# Mutating a nanobody against a Flavobacterium membrane-binding protein

Target, a membrane-binding protein from Flavobacterium (possibly one domain of it): MRNFLMIAVLMVTGLSFGQSKTPQLEEVNGMVKATYFYENGAVEQVGFFKNGLLEGKWVSYNADGSKQAIAEYENGKKVGKWFFWNNTSLNEVDYTENRIAMTKSWKSEAIANKN

Starting nanobody, numbered sequentially rather than by an antibody scheme: EVQLVESGGGVVQPGGSLRLSCAASGFTLSYYVMYWYRQAAGIERELIAAILFGGYTYYVDSVKGRFTISRDNSENTMYLQMNSLRAEDTGLYYCARLNFDENLIGRGDDDRYSWGQGTLVTVSS

Modelled complex:
């Protein structure tokens, strides 16, 4: 996953199997904040639960730390503006209670040209 | 392969009890947020209970004090103990896993959950 000392990084990456699957939990303002990690310890996803359901802003990251997606939930339902990054585009999906209300895409010519 | 198999449904009189089971295979149940949902005829599925990490549990108001969600890690099975059953508890009961192996932030409508096939609970008056 990530380079380390030649021997130590390889040994650490090989030994981290299964140990990062449980998120770190923290009670915050009547919600439970959950932080999920990749095997290398980088943040994979972070967001909140309220009453057992996904709530508020959720952010996912690629293993290199760049953003992968931004989401919003209310009572476990998809709401608001959602953003997804991929190699060639940024996509926006507007939700109303799990239903797609609108989609919009921006093609990143800079990202596409670099690869 | 991820599989969830519900069992324990049946016909029961009002005031009776049932215990539902959700047997999980292909993953370790205790690593995931797990849910019980129910679906009455003509109504979309509704959350009734959740079990999170660290022993956090949640119930909707209509089942608080009557239903208890739990898990047995040695059996890789989640349970729903339902007491003091009422006619409005009739429905198809599903267990669900919140998927963290996939990005929680999917664009699809149902890509965040893995579902069982359901077990029917009928509370007959």
């Amino acid at each position: 996953m990530r380079n380390f000392l030649m021997i130590a990084v390889l040994m650490v990456t090989g030994l981290s199997f299964g140990q990062s699957k449980t998120p770190q939990l923290e009670e915050v303002n009547g919600m439970v904040k959950a932080t999920y990690f990749y095997e290398n310890g980088a943040v994979e996803q972070v967001g909140f639960f309220k009453n057992g359901l996904l709530e508020g802003k959720w952010v996912s990251y690629n293993a290199d730390g760049s953003k992968q997606a931004i989401a919003e939930y209310e009572n476990g339902k998809k709401v608001g503006k959602w953003f997804f990054w991929n190699n060639t585009s940024l996509n926006e999906v507007d939700y109303t209670e799990n239903r797609i209300a609108m989609t919009k895409s921006w093609k990143s010519e800079a990202i596409a040209n670099k690869n | 392969e991820v599989q969830l198999v519900e069992s324990g449904g049946g016909v029961v009189q009002p005031g009776g009890s049932l215990r539902l089971s959700c047997a999980a295979s292909g993953f370790t149940l205790s690593y995931y947020v797990m849910y019980w949902y129910r679906q009455a005829a003509g109504i979309e599925r509704e959350l009734i209970a959740a079990i999170l990490f660290g022993g956090y549990t949640y119930y909707v108001d209509s089942v608080k004090g009557r239903f208890t969600i739990s898990r047995d890690n040695s059996e890789n099975t989640m349970y729903l103990q339902m007491n003091s059953l009422r006619a409005e508890d009739t429905g198809l009961y599903y267990c669900a896993r919140l998927n963290f192996d996939e990005n929680l932030i999917g664009r699809g409508d149902d890509d965040r959950y893995s579902w069982g096939q359901g077990t029917l609970v009928t509370v007959s008056s």

All structures and effects on binding described here are computer predictions, not measurements.

## Step 1

Q: What happens with Y35→M + F100→V, in the binder's CDR1 and CDR3?

A: The design ranks far lower, and the starting nanobody remains the parent sequence. Binder Y35 hydrogen-bonds to the backbone of target G52, and binder F100 rests against target Y36. The variant cannot be placed reliably, so its contacts are unknown. Losing either aromatic ring could be responsible.

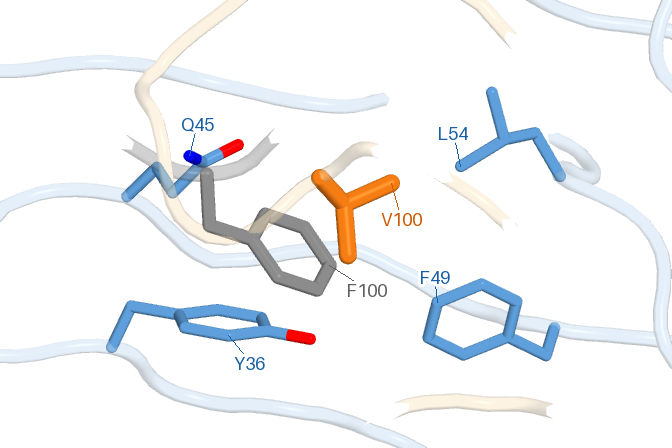
F100→V near target Y36, Q45, F49 and L54, with the old side chain gray, the new one orange and target residues blue. The close-ups each come from a single predicted structure, whose polar contacts are dashed; the text goes by what most predictions agree on, which may be fewer bonds.

## Step 2

Q: How does F53→L + G106→S, in CDR2 and CDR3, fare?

A: Predicted affinity is essentially unchanged, and neither mutation is kept. Leucine meets target P23 and L25 as phenylalanine does, suggesting that this hydrophobic patch accepts either. Serine preserves the hydrogen bond to target K78, which comes from the binder's backbone.

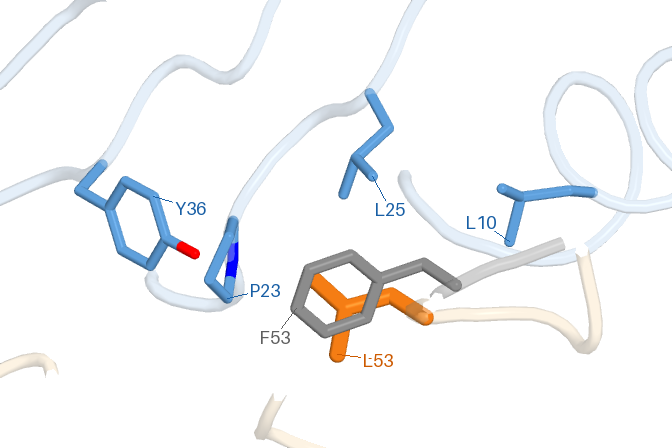
F53→L beside target P23, L25 and Y36.

## Step 3

Q: What follows from Y56→F in CDR2 + N103→R in CDR3?

A: The variant ranks about level, so the parent sequence stays. Without its hydroxyl, binder residue 56 loses a hydrogen bond to target E27 but lies against L25, E27 and V32. Arginine gives up asparagine's hydrogen bond to target Q68 and only grazes Q45 and Q68.

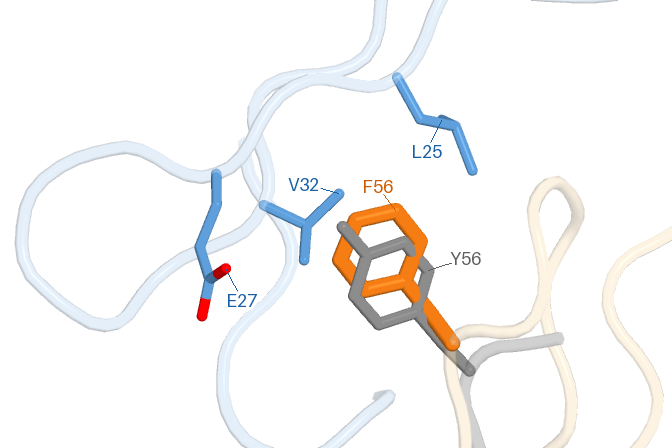
Y56→F beside target L25, E27 and V32.

## Step 4

Q: What is the effect of Y31→R + E102→P, in CDR1 and CDR3?

A: The modelled interface improves, and both mutations enter the parent sequence. Binder E102 only skims target Q45, whereas proline's backbone hydrogen-bonds to it, and binder F100 now reaches it too. Binder residue 31 goes from brushing target T22 to no lasting contact. Meanwhile, binder Y56 loses target E27, and binder I105 loses target W82. Proline may stiffen CDR3 in a useful shape, but neither mutation is tested alone.

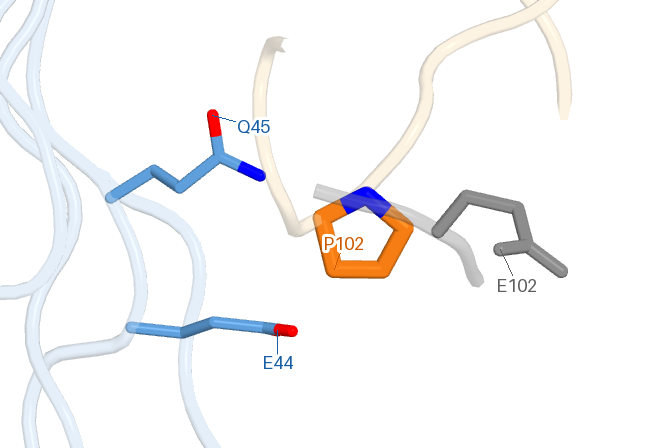
E102→P next to target E44 and Q45.

## Step 5

Q: Where does A50→D + F100→M, in CDR2 and CDR3, leave the design?

A: It comes out far behind in the prediction and is dropped. In the parent sequence, A50 lies at the edge of target G52, while F100 nestles among target Y36, Q45, L54 and W58. No dependable binding arrangement emerges for the variant. Burying a charge or replacing a flat ring with a flexible chain could each be costly.

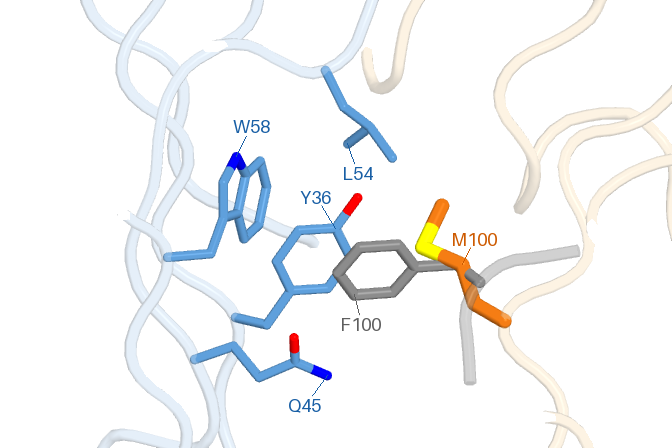
F100→M, with the variant overlaid on the earlier pose, among target Y36, Q45, L54 and W58.

## Step 6

Q: What does D101→Q + R107→Q, both in CDR3, do?

A: Predicted affinity increases, and this becomes the parent sequence. The binder repositions. Where R107 only brushes target K78, Q107 lies against target R99 and I100 and hydrogen-bonds to the I100 backbone, a natural partner for an amide. Binder G106 gains a backbone hydrogen bond to target Y95, and binder D111 a salt bridge to target K78. Binder residue 101 loses its faint touch on target Q45, though it could contribute indirectly.

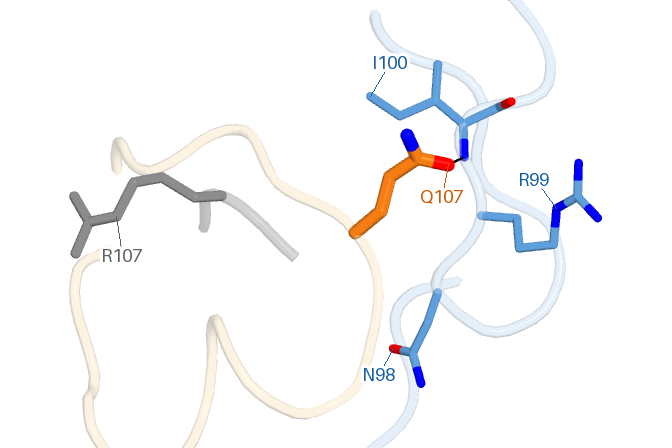
R107→Q, with the old binder overlaid on the new pose, beside target N98, R99 and I100.

## Step 7

Q: How does CDR3 respond to D109→E + D111→E?

A: The design is expected to be a weaker binder and is set aside. Binder residue 109 still hydrogen-bonds to target N98, but residue 111 loses its salt bridge to target K78. The pose changes, and binder Q107 leaves target I100. Since the charges are unchanged, side-chain length probably matters at one or both positions.

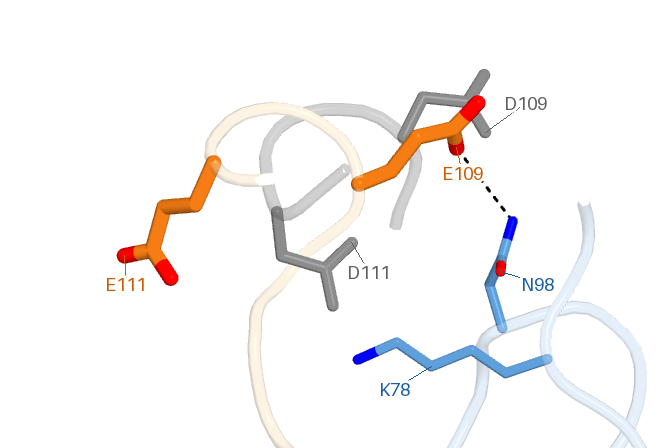
D109→E + D111→E near target K78 and N98.

## Step 8

Q: What comes of Y58→P + G108→L, in CDR2 and CDR3?

A: The modelled interface deteriorates sharply, and the parent sequence stands. Proline still contacts target N51, but leucine loses glycine's backbone-to-backbone hydrogen bond with target N98. The binder's links from Q107 to target I100 and from D111 to target K78 also disappear. Both mutations restrict the backbone, which may distort the loops.

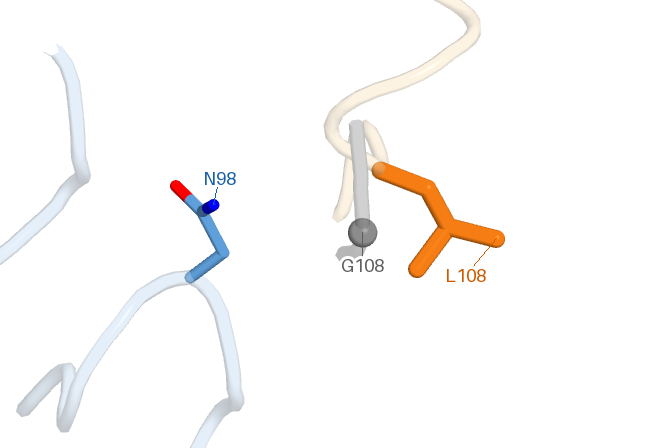
G108→L beside target N98.

## Step 9

Q: How does I105→L + D111→P, within CDR3, compare?

A: It ranks much lower and is discarded. Leucine keeps isoleucine's hydrophobic contacts with target F84 and V93, but proline cannot form the salt bridge to target K78. Hydrogen bonds to target Y95 and I100 also go. The contacts point toward D111→P without clearing its partner.

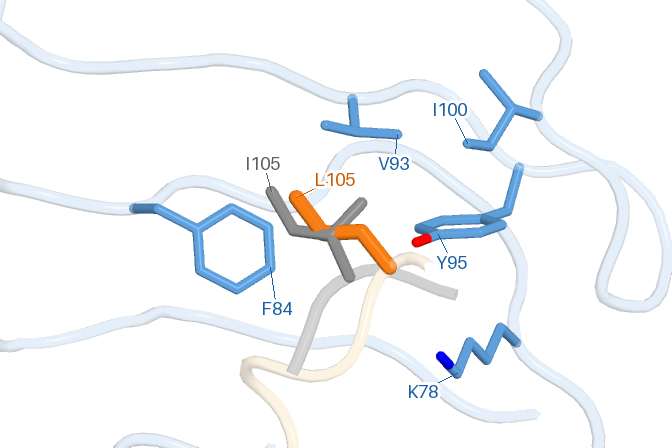
I105→L among target F84, V93 and Y95.

## Step 10

Q: What is predicted for Y56→K + P102→Q, in CDR2 and CDR3?

A: Predicted affinity decreases greatly, so neither is retained. Lysine forms a salt bridge with target E27 but gives up tyrosine's packing against L25, E27 and V32. Binder P102 sits against target Q45 and S60, whereas glutamine only skims Q45 and Q68. The binder shifts, and its Q107 loses target I100. The new charge pair apparently cannot offset these changes.

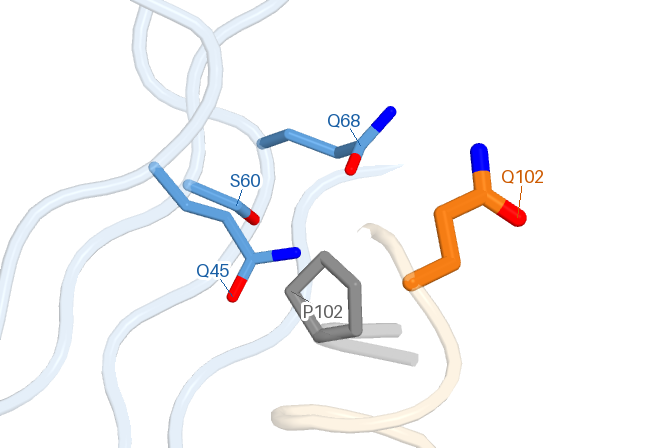
P102→Q near target Q45, S60 and Q68.

## Step 11

Q: What happens with R31→F + Y58→V, in CDR1 and CDR2?

A: The variant falls far behind in the prediction and is not kept. Phenylalanine removes a positive charge near target K21 but makes only glancing contact, and valine still meets target N51. Farther away, CDR3 loses its hydrogen bond to target I100 and its salt bridge to target K78. The local contacts do not explain so large a drop.

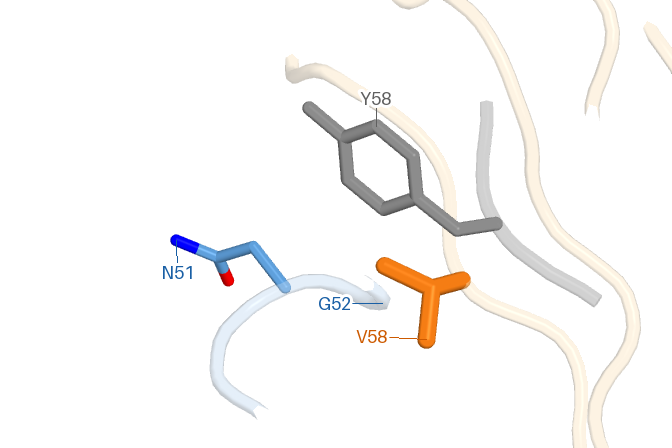
Y58→V beside target N51 and G52.

## Step 12

Q: What do the adjacent CDR3 mutations N103→R + L104→R bring?

A: The design is expected to be a stronger binder and becomes the parent sequence. Binder R103 keeps asparagine's contact with target Q68, adds a hydrogen bond to it and forms a salt bridge with target E44. Binder residue 104 remains peripheral, near target F84. Binder Q101 now meets target W58 and hydrogen-bonds to Y73, while binder F100 leaves target L54 and W58. The hydrogen bond to target I100 goes too, so it seems dispensable.

The salt bridge is a plausible cause, yet N103→R forms none in step 3. Any benefit probably depends on the surrounding loop, perhaps including R104.

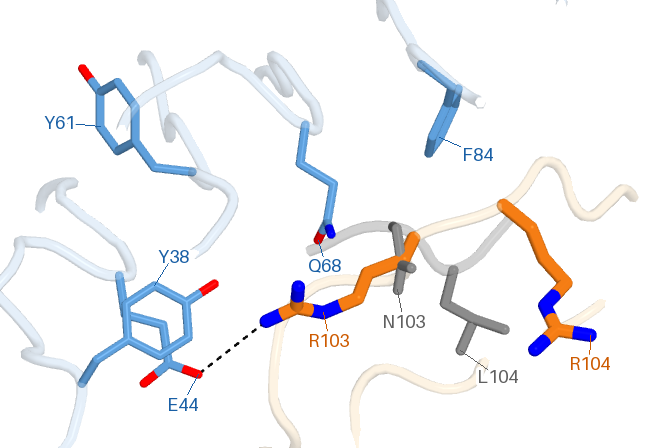
N103→R + L104→R near target E44, Q68 and F84.

## Step 13

Q: How does Q101→D + R112→L, both in CDR3, fare?

A: It ranks about the same, and the parent sequence is unchanged. Aspartate loses glutamine's contacts with target W58 and Y73. Leucine stays against target K78 but loses Y73 and the hydrogen bond to the G76 backbone. Binder F100 returns to target L54 and W58, which may compensate.

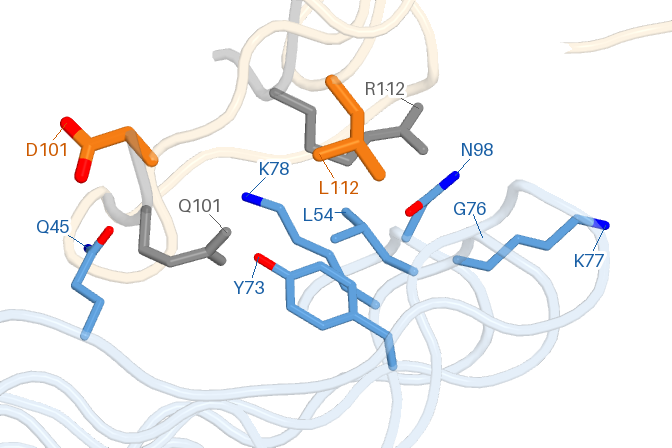
Q101→D + R112→L near target Q45, Y73, G76 and K78.

## Step 14

Q: What about N99→D + R112→L, in the same loop?

A: Predicted affinity holds roughly steady, and neither mutation is adopted. Binder residue 99 has no stable target contact in either form. L112 again keeps only target K78, and binder F100 again takes up target L54 and W58. Together, these two steps suggest that arginine is replaceable at 112.

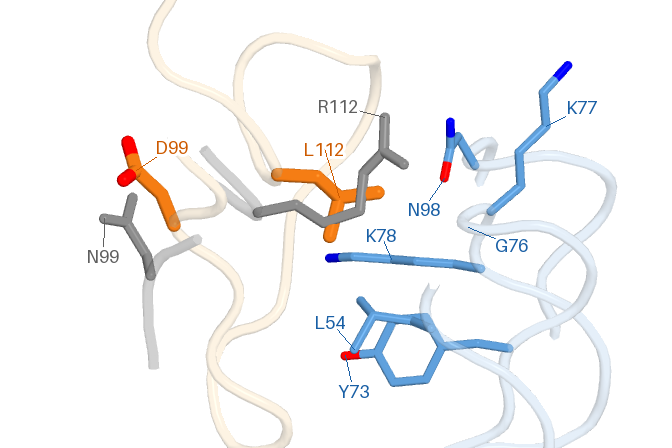
N99→D + R112→L with target Y73, G76 and K78.

## Step 15

Q: What results from Y35→V + D109→W, in CDR1 and CDR3?

A: The modelled interface deteriorates badly, and the pair is rejected. Binder Y35 lies against target G52 and L53 and hydrogen-bonds to the G52 backbone. Valine, short and without a hydroxyl, does neither. Tryptophan finds no lasting partner where aspartate grazes target K78. As in step 1, losing Y35 is a likely cause, but it is not isolated.

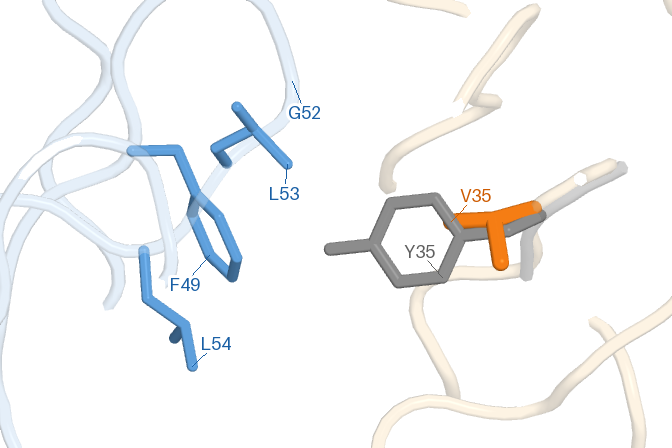
Y35→V near target F49, G52, L53 and L54.

## Step 16

Q: Where does G55→D + Y113→W, in CDR2 and CDR3, rank?

A: It ranks far lower, leaving the parent sequence in place. Aspartate loses glycine's slight touch on target N3, and tryptophan trades a faint contact with target L53 for one with G76. Binder Y56 loses target V32, and binder Q101 loses target W58 and its hydrogen bond to Y73. With so little direct contact at either mutated site, altered loop shape is a possible explanation.

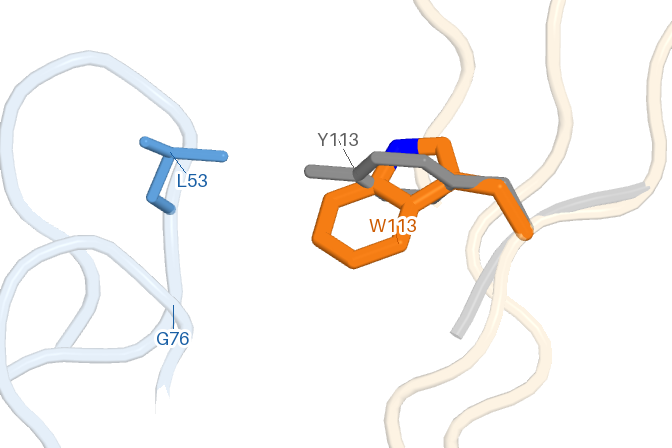
Y113→W, with the old binder overlaid on the new pose, near target L53 and G76.

## Step 17

Q: What is the effect of L98→I + R103→F in CDR3?

A: This is expected to be a much weaker binder and is dropped. Isoleucine keeps target L54 but loses F49. Phenylalanine gives up the polar bonds to target E44 and Q68 and settles on the strand surface around W58, S60 and A71. The pose shifts, and binder Q101 loses target W58 and Y73. Broad new packing does not guarantee a better prediction.

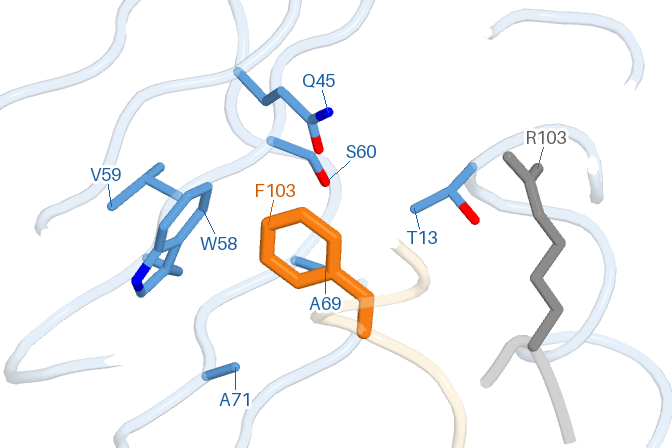
R103→F, with the old binder overlaid on the new pose, among target Q45, W58, S60 and A71.

## Step 18

Q: How does F100→Q + R104→L, also in CDR3, turn out?

A: Predicted affinity decreases, and the parent sequence stays. Glutamine keeps target Y36 and hydrogen-bonds to Q45 through its own backbone, but loses E44. Leucine lacks even arginine's light touch on target F84. Binder R103 also loses its salt bridge, so either neighbour may help position it.

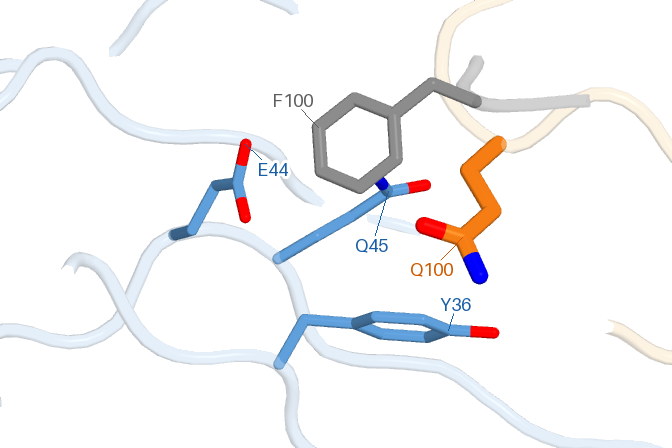
F100→Q beside target Y36, E44 and Q45.

## What this target wants from a binder

The best design comes from step 12 and carries Y31→R + D101→Q + E102→P + N103→R + L104→R + R107→Q. It ranks far higher than the start, although its interface is predicted with only moderate confidence.

Final sequence: EVQLVESGGGVVQPGGSLRLSCAASGFTLSRYVMYWYRQAAGIERELIAAILFGGYTYYVDSVKGRFTISRDNSENTMYLQMNSLRAEDTGLYYCARLNFQPRRIGQGDDDRYSWGQGTLVTVSS

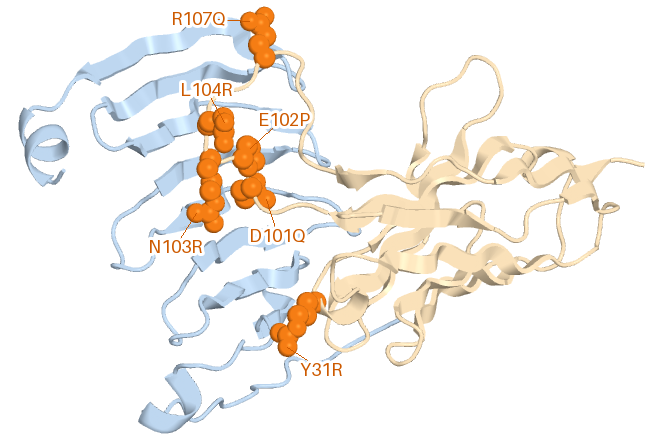
The final complex, with the target pale blue, the binder pale orange and side chains that differ from the start as orange spheres.

The predictions favor aromatic and aliphatic side chains over the target's P23, L25 and F49–L54 region. Binder V33, L52 and L98 cover target F49, and framework L47 meets target L53. Binder Y35 and Y58 lie along the target's G52 loop, with Y35 hydrogen-bonding to its backbone. Leucine appears tolerated at binder position 53, and phenylalanine at 56.

In CDR3, they favor a mixture. Nonpolar F100, P102 and I105 meet target Y36, W82 and the F84/V93 patch, respectively. Glutamines at 101 and 107 engage target Y73 and I100, while R103 and D111 complement the charges of target E44 and K78. Binder position 112 appears to accept arginine or leucine.

The predictions argue against removing the binder's rings at 35, 56, 58 or 100, replacing G55, P102 or G108, or disrupting the salt bridges of R103 and D111. Because every mutation comes paired with another, these cautions are inferences about the individual positions.